# Mutating a nanobody against the Spo0A C-terminal domain

The target is a sporulation initiation factor Spo0A C-terminal domain-containing protein.

Target sequence: MSMMSIYQKIAEAHGVSAEEVKKDMQAAIDHAYKSKHKSGIEKAYLNSVPRKGEIPTPEEFIVYAVRQMKKDS

Starting nanobody, numbered sequentially along the chain: QVQLVESGGGLVQAGGSLRLSCAASGFSSYIPRLHWYRQAPGKEREWVAAIRLGDGSTHYADSVKGRFTISRDNAKNTVYLQMNSLKPEDTAVYYCNVFVLQLGRGFGHYWGQGTQVTVSS

Predicted structure:
Amino acid sequence: MSMMSIYQKIAEAHGVSAEEVKKDMQAAIDHAYKSKHKSGIEKAYLNSVPRKGEIPTPEEFIVYAVRQMKKDS
Amino acid sequence: QVQLVESGGGLVQAGGSLRLSCAASGFSSYIPRLHWYRQAPGKEREWVAAIRLGDGSTHYADSVKGRFTISRDNAKNTVYLQMNSLKPEDTAVYYCNVFVLQLGRGFGHYWGQGTQVTVSS
């Protein structure tokens, strides 16, 4: 499933564009990485997400999250 | 732990007004946007309105534009839906919903239990 397909499915459920979904997801990720009050578990999770920059893109984050779900199933 | 609670529903005559509230609690994550949906008996759930919590911008379904207003109270962590000029077609259970990041789980939808709005003719 492509990233555009994921954004479009969420966008349909929320009455917004795929671009707005991507923007909202990035805002939530940014907030999580910039938070001062992370637990040790949260820090370990965030540090494990592969990324090119300081903060992952929604694509990088979702790829990691999907891989973690497959390992559990 | 995370919870959305809708309130303010009831029975009202056509042409009347109601104000719904959605109180969010237990969310440690940033909530980018809050939505109102509604579902009438025998119909699919329908998106109604949204507010972007970062900048306060609002969006509405065509069926409610000019009649419904979504707003927020920054001090109370509460979002409102002011419904004016109500019609029998507005009869439904109204839900609030957020799409948020939960670390360890990813992104997910969270729904309130809903509040019934009945508009009599």

All structures and outcomes here are computer predictions, and none is a laboratory measurement.

## Step 1: Binder positions 30 and 33

Here is the binder carrying tyrosine 30 to threonine and arginine 33 to threonine, which is predicted to bind less well than the starting design, our first template. In CDR1, Tyr30 rests on target Ala27 and His31, while Arg33 touches target Val16 and forms salt bridges with Glu20 and Asp24. Threonine is short and uncharged, so it probably replaces neither, though the variant cannot be placed reliably. The template stays.

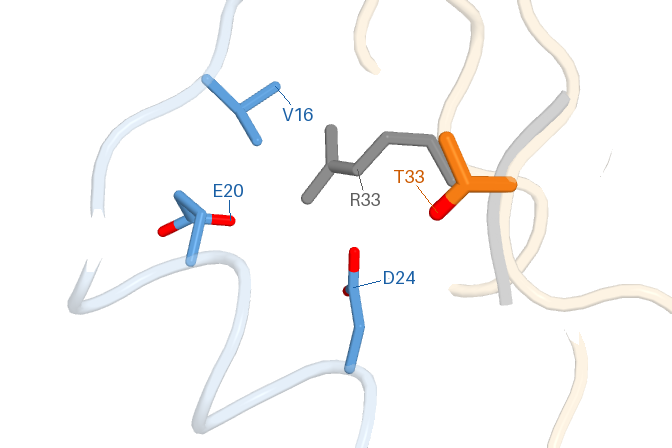
Arginine 33 to threonine, laid onto the earlier pose near target Val16, Glu20 and Asp24, with the old side chain gray, the new one orange and target residues blue. Throughout, dashed lines are the polar contacts of just the one model drawn; the text follows the consensus of the predictions, so the two can differ.

## Step 2: Binder positions 52 and 103

Arginine 52 to glycine with leucine 103 to alanine is computed to be unfavorable for binding. Arg52 in CDR2 pairs with target Asp24, despite the similarly charged Lys23 alongside. Leu103 in CDR3 lies against target Glu42 and Leu46. The variant's pose is uncertain, but these truncations plausibly cost a salt bridge and some nonpolar packing. Neither is kept.

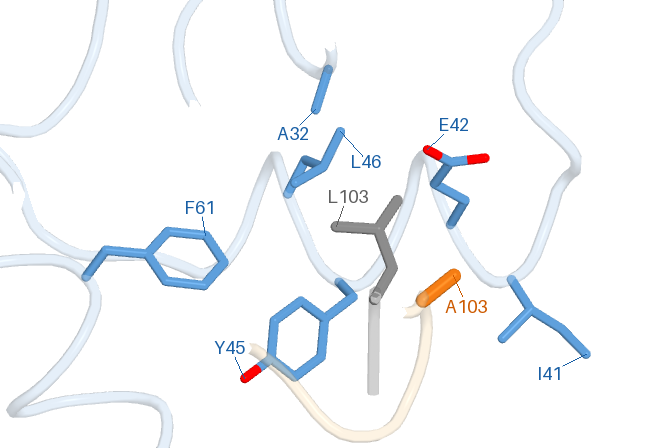
Leucine 103 to alanine, near target Glu42, Tyr45 and Leu46.

## Step 3: Binder positions 32, 103 and 109

If the binder takes on proline 32 to alanine, leucine 103 to valine and histidine 109 to aspartate, its engagement with the target is expected to be enhanced. Ala32 keeps proline's contact with target Asp24, and Asp109 keeps the hydrogen bond to target His14. Val103 holds target Glu42 and Leu46 and adds Tyr45, suggesting that a compact branched side chain fits well here.

Elsewhere, binder Ser28 gains a hydrogen bond to target Glu42, Tyr30 trades target Ala27 for Ala32, and Arg33 lets go of target Val16 and Glu20. The credit cannot be divided, and all three mutations enter the template.

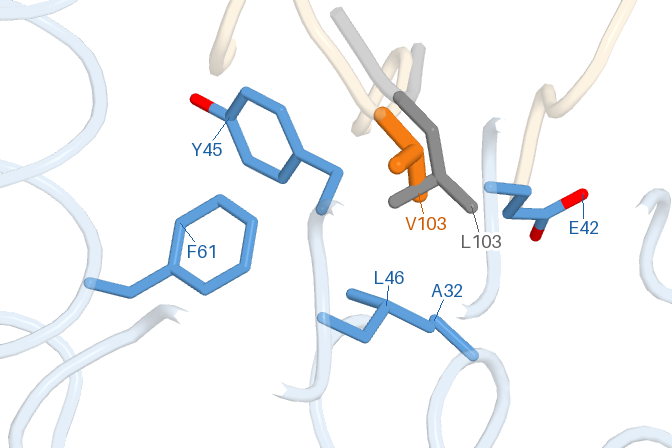
Leucine 103 to valine, near target Glu42, Tyr45 and Leu46.

## Step 4: Binder positions 30 and 101

The form with tyrosine 30 to phenylalanine and leucine 101 to isoleucine is predicted to grip the target far less tightly. Tyr30 now lies along target His31, Ala32 and Ser35 and hydrogen bonds to Glu42, which phenylalanine's side chain cannot do. Leu101 in CDR3 sits on target Ala28, Ile29 and Phe61, where isoleucine's earlier branch may fit poorly. With no dependable pose, both explanations are tentative. The template is unchanged.

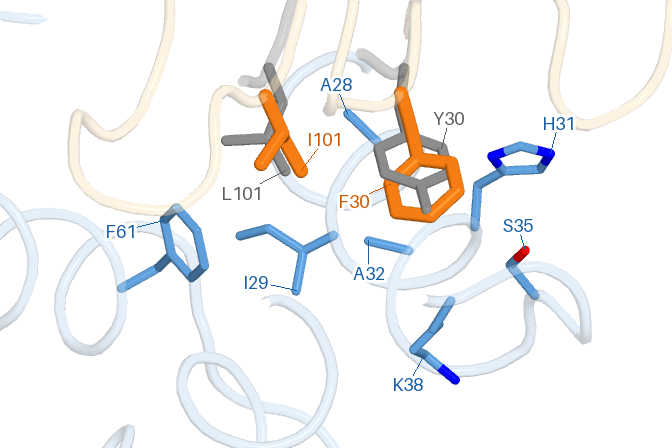
Tyrosine 30 to phenylalanine and leucine 101 to isoleucine, near target Ala28, Ile29, His31 and Phe61.

## Step 5: Binder positions 101 and 105

The predicted effect of leucine 101 to isoleucine with arginine 105 to phenylalanine is weaker binding. Arg105 in CDR3 only brushes target Met69, whereas Leu101 is well seated on the target's nonpolar patch. Isoleucine again appears in a variant with an unresolved pose, which casts suspicion on it without clearing the new phenylalanine. Both are dropped.

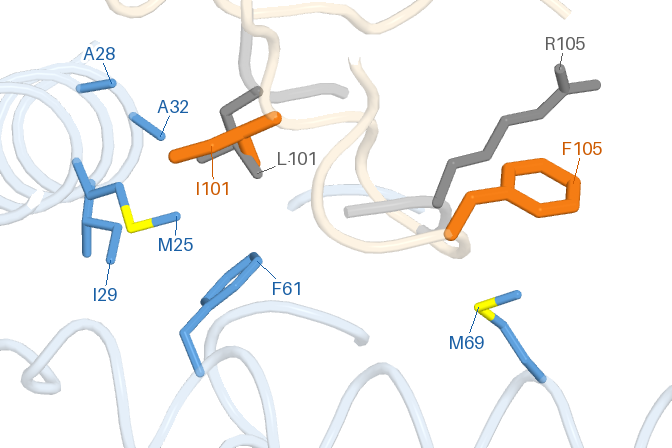
Leucine 101 to isoleucine and arginine 105 to phenylalanine, near target Ile29, Phe61 and Met69.

## Step 6: Binder positions 54, 103 and 106

Here the binder carries glycine 54 to alanine, valine 103 to serine and glycine 106 to alanine, and it underperforms the template in predicted binding. Gly54 and Gly106 merely graze target Ala27 and Ala65, respectively. Small, polar serine probably covers target Tyr45 and Leu46 less well than valine, and losing glycines may restrict the loops. No reliable pose emerges to check either idea, and the template stands.

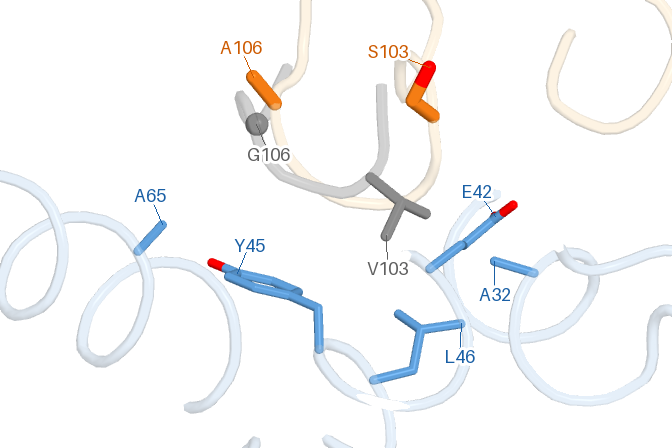
Valine 103 to serine and glycine 106 to alanine, near target Tyr45, Leu46 and Ala65.

## Step 7: Binder positions 29 and 53

Serine 29 to leucine with leucine 53 to tryptophan is computed to be favorable for binding. Position 29 in CDR1 has no consistent target contact before or after. Position 53 in CDR2 goes from none to a faint touch on target His31. The contacts do not explain the gain, although an effect on loop shape is possible. Both mutations join the template.

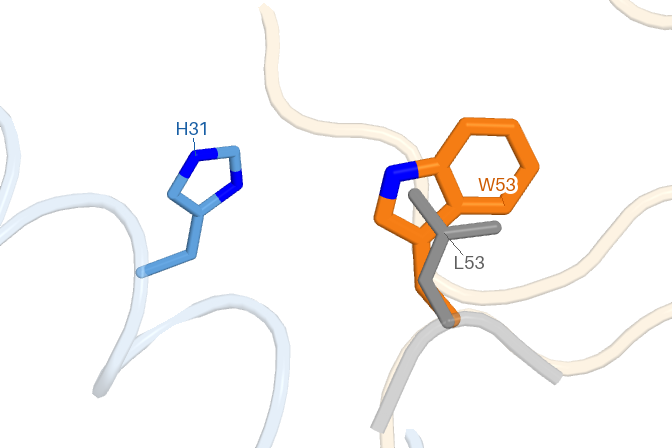
Leucine 53 to tryptophan, near target His31.

## Step 8: Binder positions 28 and 104

With serine 28 to glycine and glycine 104 to phenylalanine, engagement with the target is expected to be preserved. Gly28 gives up serine's hydrogen bond to target Glu42. Phe104 in CDR3 spreads over target Ile41, Glu42 and Tyr45, where glycine only skimmed Tyr45, and binder Phe27 picks up target Ser39. Loss and gain may cancel, or both may matter little. The template stays.

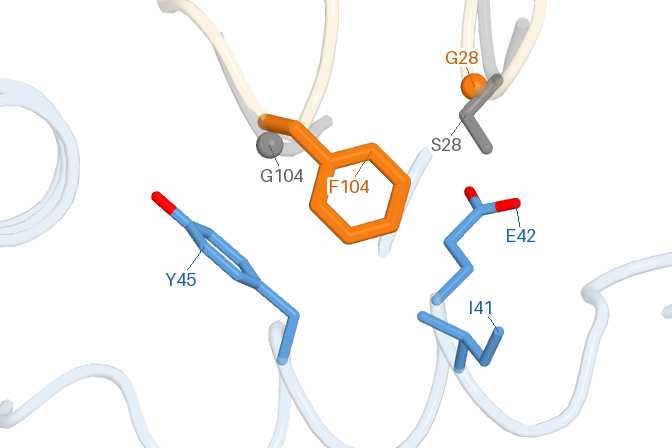
Glycine 104 to phenylalanine and serine 28 to glycine, near target Ile41, Glu42 and Tyr45.

## Step 9: Binder positions 28 and 105

The form with serine 28 to leucine and arginine 105 to lysine is expected to hold the target much less tightly. Leu28 still leans on target Glu42 but offers no side-chain hydrogen bond, and Lys105 remains marginal near target Met69. The glycine variant lost that bond without a net penalty, so a bulky, greasy group beside the acid may be the greater problem. Neither mutation is retained.

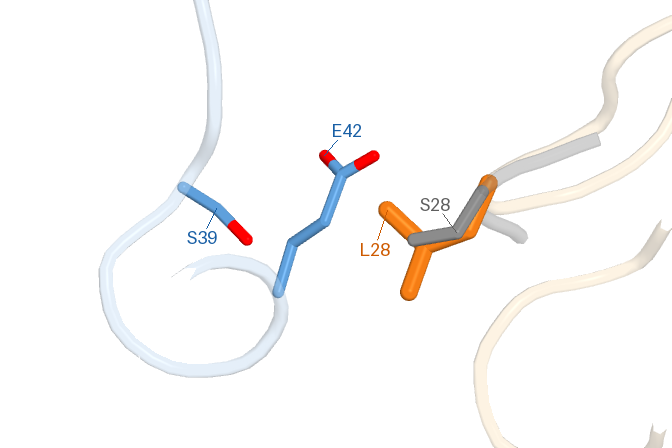
Serine 28 to leucine, near target Ser39 and Glu42.

## Step 10: Binder positions 32 and 33

The modelled effect of alanine 32 to lysine with arginine 33 to tyrosine is much weaker binding. In the template, Ala32 sits against target Asp24, while Arg33 forms a salt bridge to it and touches target His14. Lysine moves the positive charge one position along, but perhaps lacks room there, and tyrosine cannot supply the ion pair. The variant's placement is uncertain, and it is set aside.

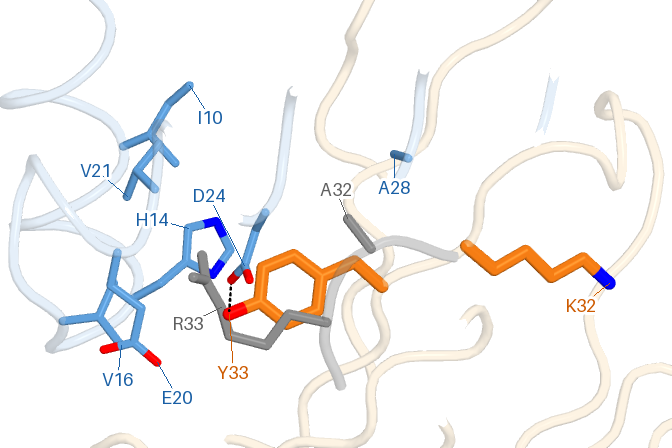
Arginine 33 to tyrosine and alanine 32 to lysine, near target His14, Glu20 and Asp24.

## Step 11: Binder positions 35 and 105

This binder, carrying histidine 35 to tyrosine and arginine 105 to lysine, roughly matches the template in predicted binding. His35, at the end of CDR1, hydrogen bonds to target His14, whereas Tyr35 has no lasting target contact, so that bond appears dispensable. Lys105 again just grazes target Met69. Its apparent tolerance here points toward Leu28 in step 9, without proving it. The template is kept.

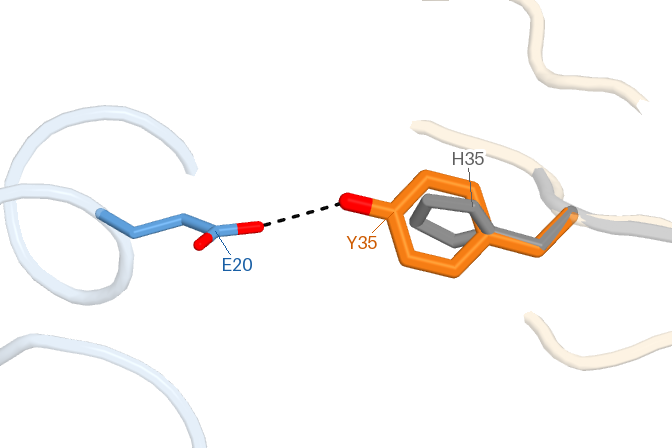
Histidine 35 to tyrosine, near target Glu20, with the old binder laid onto the new pose.

## Step 12: Binder positions 27 and 101

Phenylalanine 27 to tryptophan with leucine 101 to histidine is computed to be strongly unfavorable. Phe27 in CDR1 has no stable target contact, though a larger ring could disturb its loop. Histidine brings a flat, polar ring to the spot where leucine meets target Ala28, Ile29 and Phe61, probably a poor chemical match. No trustworthy pose is available, and both mutations are discarded.

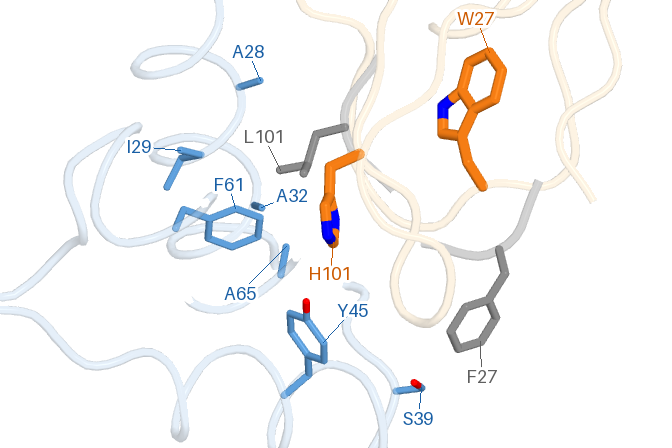
Leucine 101 to histidine and phenylalanine 27 to tryptophan, near target Ala28, Ile29, Ser39 and Phe61.

## Step 13: Binder positions 30 and 54

If the binder takes on tyrosine 30 to glutamine and glycine 54 to aspartate, its engagement is predicted to be severely impaired. Gln30 touches target Ala28 and hydrogen bonds to His31, but abandons target Ala32, Ser35 and Glu42. Binder Ser28 also loses Glu42. Asp54 now rests on target Ala27, and binder Phe107 gains target Ala28. These additions apparently cannot offset CDR1's retreat, and a charge against alanine may carry its own cost. The template stays.

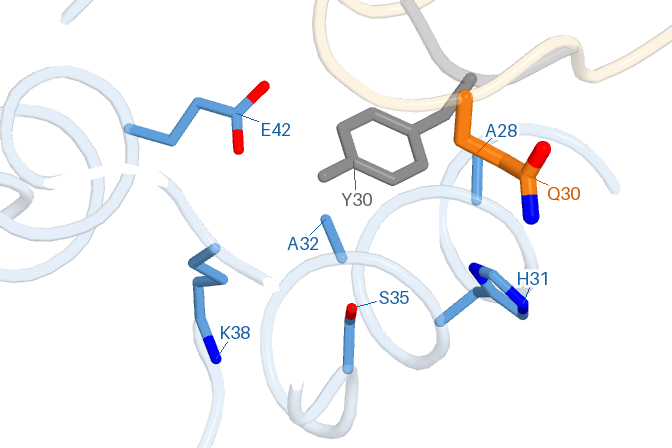
Tyrosine 30 to glutamine, near target Ala28, His31, Ser35 and Glu42.

## Step 14: Binder positions 33, 52 and 99

The form with arginine 33 to glycine, arginine 52 to asparagine and phenylalanine 99 to tyrosine is predicted to grip far less tightly. The pose shifts, and Gly33 loses arginine's hold on target His14 and Asp24. Asn52 replaces salt bridges to target Glu20 and Asp24 with a neutral hydrogen bond to Glu20 and simple contact with Asp24. Tyr99 in CDR3 keeps target Ile10 but loses Met25. Leaving the acids without these positive partners is a plausible cause, though the added hydroxyl may contribute. None is kept.

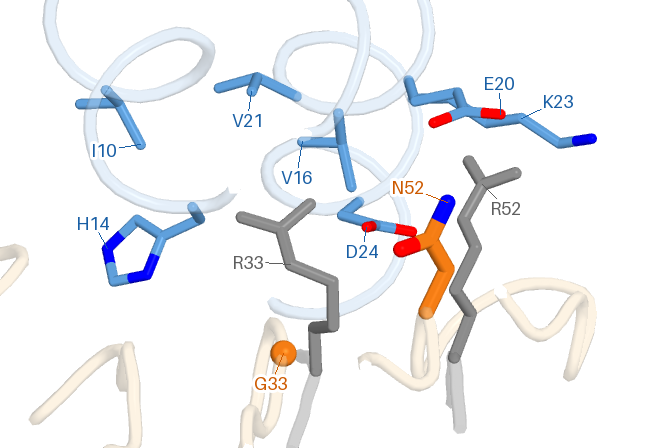
Arginine 52 to asparagine and arginine 33 to glycine, near target His14, Glu20 and Asp24.

## Step 15: Binder positions 34, 102 and 105

Together, leucine 34 to alanine, glutamine 102 to valine and arginine 105 to glycine are predicted to give stronger binding. Positions 34 and 102 make no sustained target contact in either version, and Gly105 remains marginal at target Met69. The gains appear elsewhere, as binder Phe99 meets target His14 and binder Phe107 meets target Ala28. CDR3 may be settling more snugly, though no single mutation can be credited. All three go into the template.

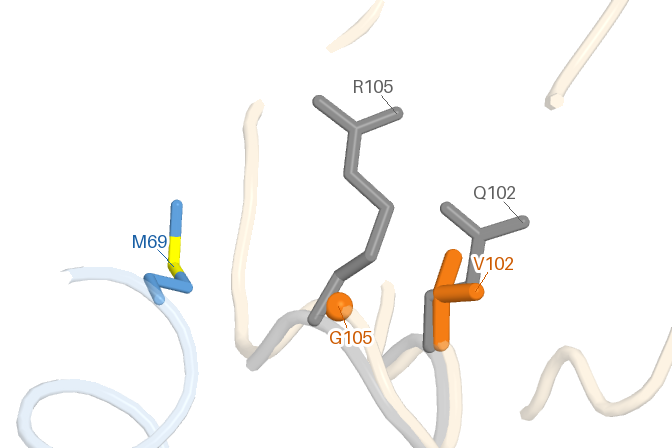
Arginine 105 to glycine and glutamine 102 to valine, with target Met69.

## Step 16: Binder positions 101 and 109

Here is the binder carrying leucine 101 to isoleucine and aspartate 109 to threonine, which falls short of the template in predicted binding. Ile101 keeps target Ala28 and Phe61 but loses Ile29, and binder Phe107 slips off target Ala28 and Ile29. Thr109 loses the hydrogen bond to target His14, which bonds to binder His35 and Asn97 instead. Binder Phe99 trades target His14 for Val21. The looser nonpolar packing fits the earlier doubts about isoleucine, although it is never tested alone. The template stands.

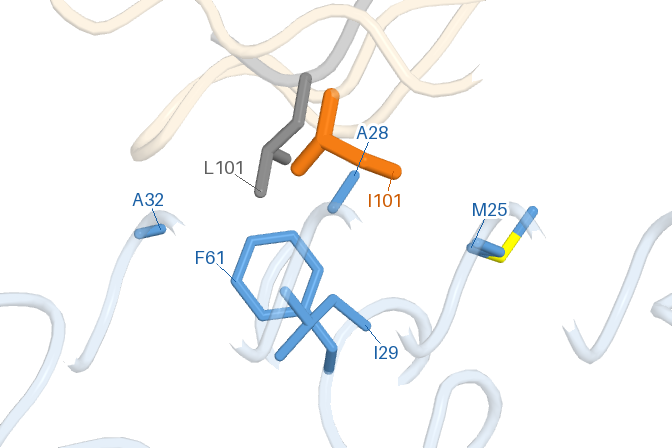
Leucine 101 to isoleucine, near target Ala28, Ile29 and Phe61.

## Step 17: Binder positions 101 and 104

Leucine 101 to tyrosine with glycine 104 to arginine is computed to be very unfavorable. Tyr101 keeps target Ala28 and Phe61 but exchanges Ile29 for Ala32, while binder Phe107 loses target Ala28. Arg104 adds packing on target Ile41 and Tyr45. Bulk at 104 seemed tolerable in step 8, so a badly fitting ring at 101 is a reasonable suspect, though arginine's charge could also matter. Both are dropped.

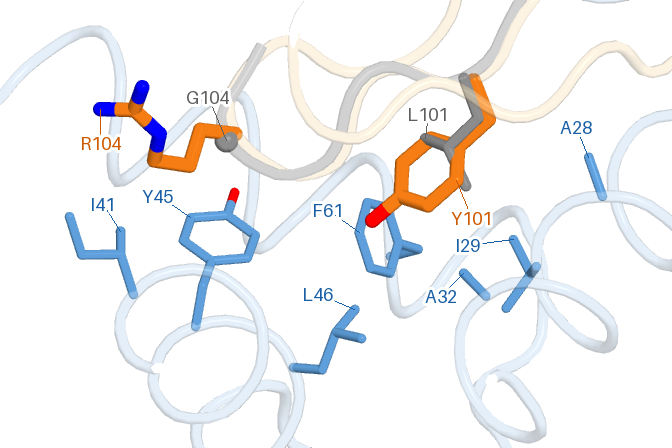
Leucine 101 to tyrosine and glycine 104 to arginine, near target Ile29, Ile41, Tyr45 and Phe61.

## Step 18: Binder positions 54 and 100

If the binder takes on glycine 54 to leucine and valine 100 to alanine, its engagement is expected to be enhanced. Leu54 turns a glancing touch on target Ala27 into real packing, while position 100 in CDR3 has no regular target contact either way. Leucine offers more nonpolar surface than the alanine or aspartate tried earlier, which may suit this spot, but Ala100 could also help indirectly. Both enter the template.

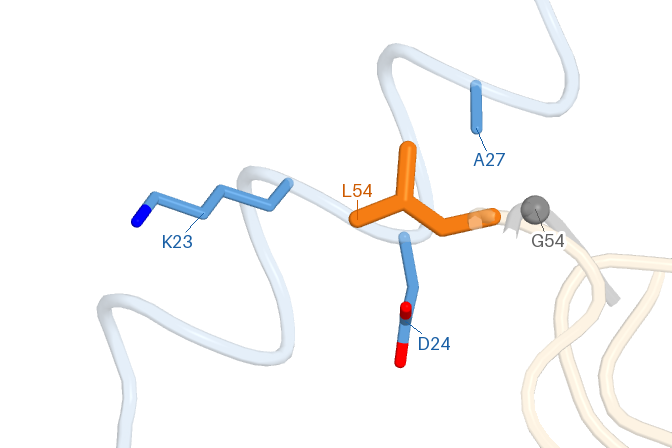
Glycine 54 to leucine, near target Lys23, Asp24 and Ala27.

## Step 19: Binder positions 28, 103 and 105

The form with serine 28 to glycine, valine 103 to isoleucine and glycine 105 to arginine is expected to grip about as tightly as the template. Gly28 again forfeits the hydrogen bond to target Glu42. Ile103 covers target Glu42, Tyr45 and Leu46 as valine does, suggesting that either branched residue serves. Arg105 only skims target Met69. Binder Phe27 gains target Ile41, while binder Phe107 loses target Ile62. The template is unchanged.

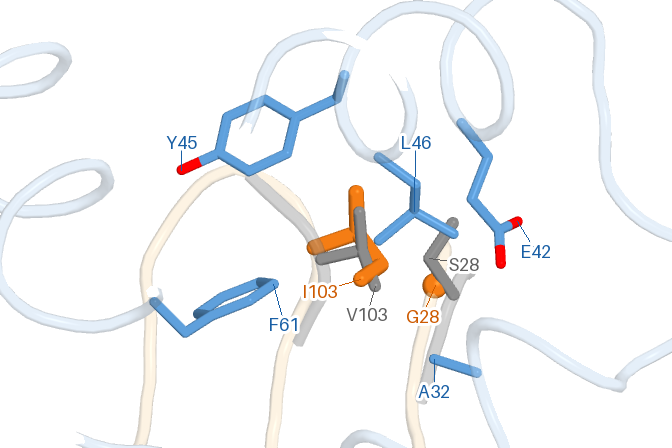
Valine 103 to isoleucine and serine 28 to glycine, near target Glu42, Tyr45 and Leu46.

## The final design and what the target wants

The best design is the template from step 18, which combines the mutations of steps 3, 7, 15 and 18. It is predicted to bind far better than the start, with a confidently modelled interface.

Final sequence: QVQLVESGGGLVQAGGSLRLSCAASGFSLYIARAHWYRQAPGKEREWVAAIRWLDGSTHYADSVKGRFTISRDNAKNTVYLQMNSLKPEDTAVYYCNVFALVVGGGFGDYWGQGTQVTVSS

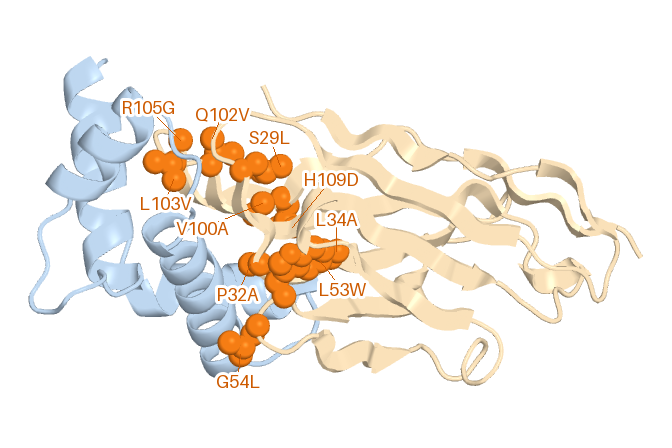
The final complex, with the target pale blue, the binder pale orange and side chains that differ from the start as orange spheres.

The predictions favor a nonpolar CDR3 face against the target's helices. Binder Phe99 covers target Ile10, His14 and Met25, Leu101 covers Ala28, Ile29 and Phe61, and Phe107 covers Met25, Ala28, Ile29 and Ile62. Valine or isoleucine at binder position 103 suits target Tyr45 and Leu46, and leucine at 54 adds packing on target Ala27.

Around that core, they favor binder Arg33 and Arg52 opposite target Glu20 and Asp24, with a small residue at binder position 32. Binder Tyr30 supplies a ring along target His31, Ala32 and Ser35, plus a hydrogen bond to Glu42. Binder position 28 appears best kept small, and binder Asp109 provides a hydrogen bond to target His14.

Because the mutations come in groups, the warnings are inferences. The predictions argue against replacing binder Leu101, even with isoleucine, against losing Tyr30 or either interface arginine, against alanine or serine at 103, and against bulk at 28. Extra contact alone does not guarantee a better predicted binder, especially when these anchors loosen.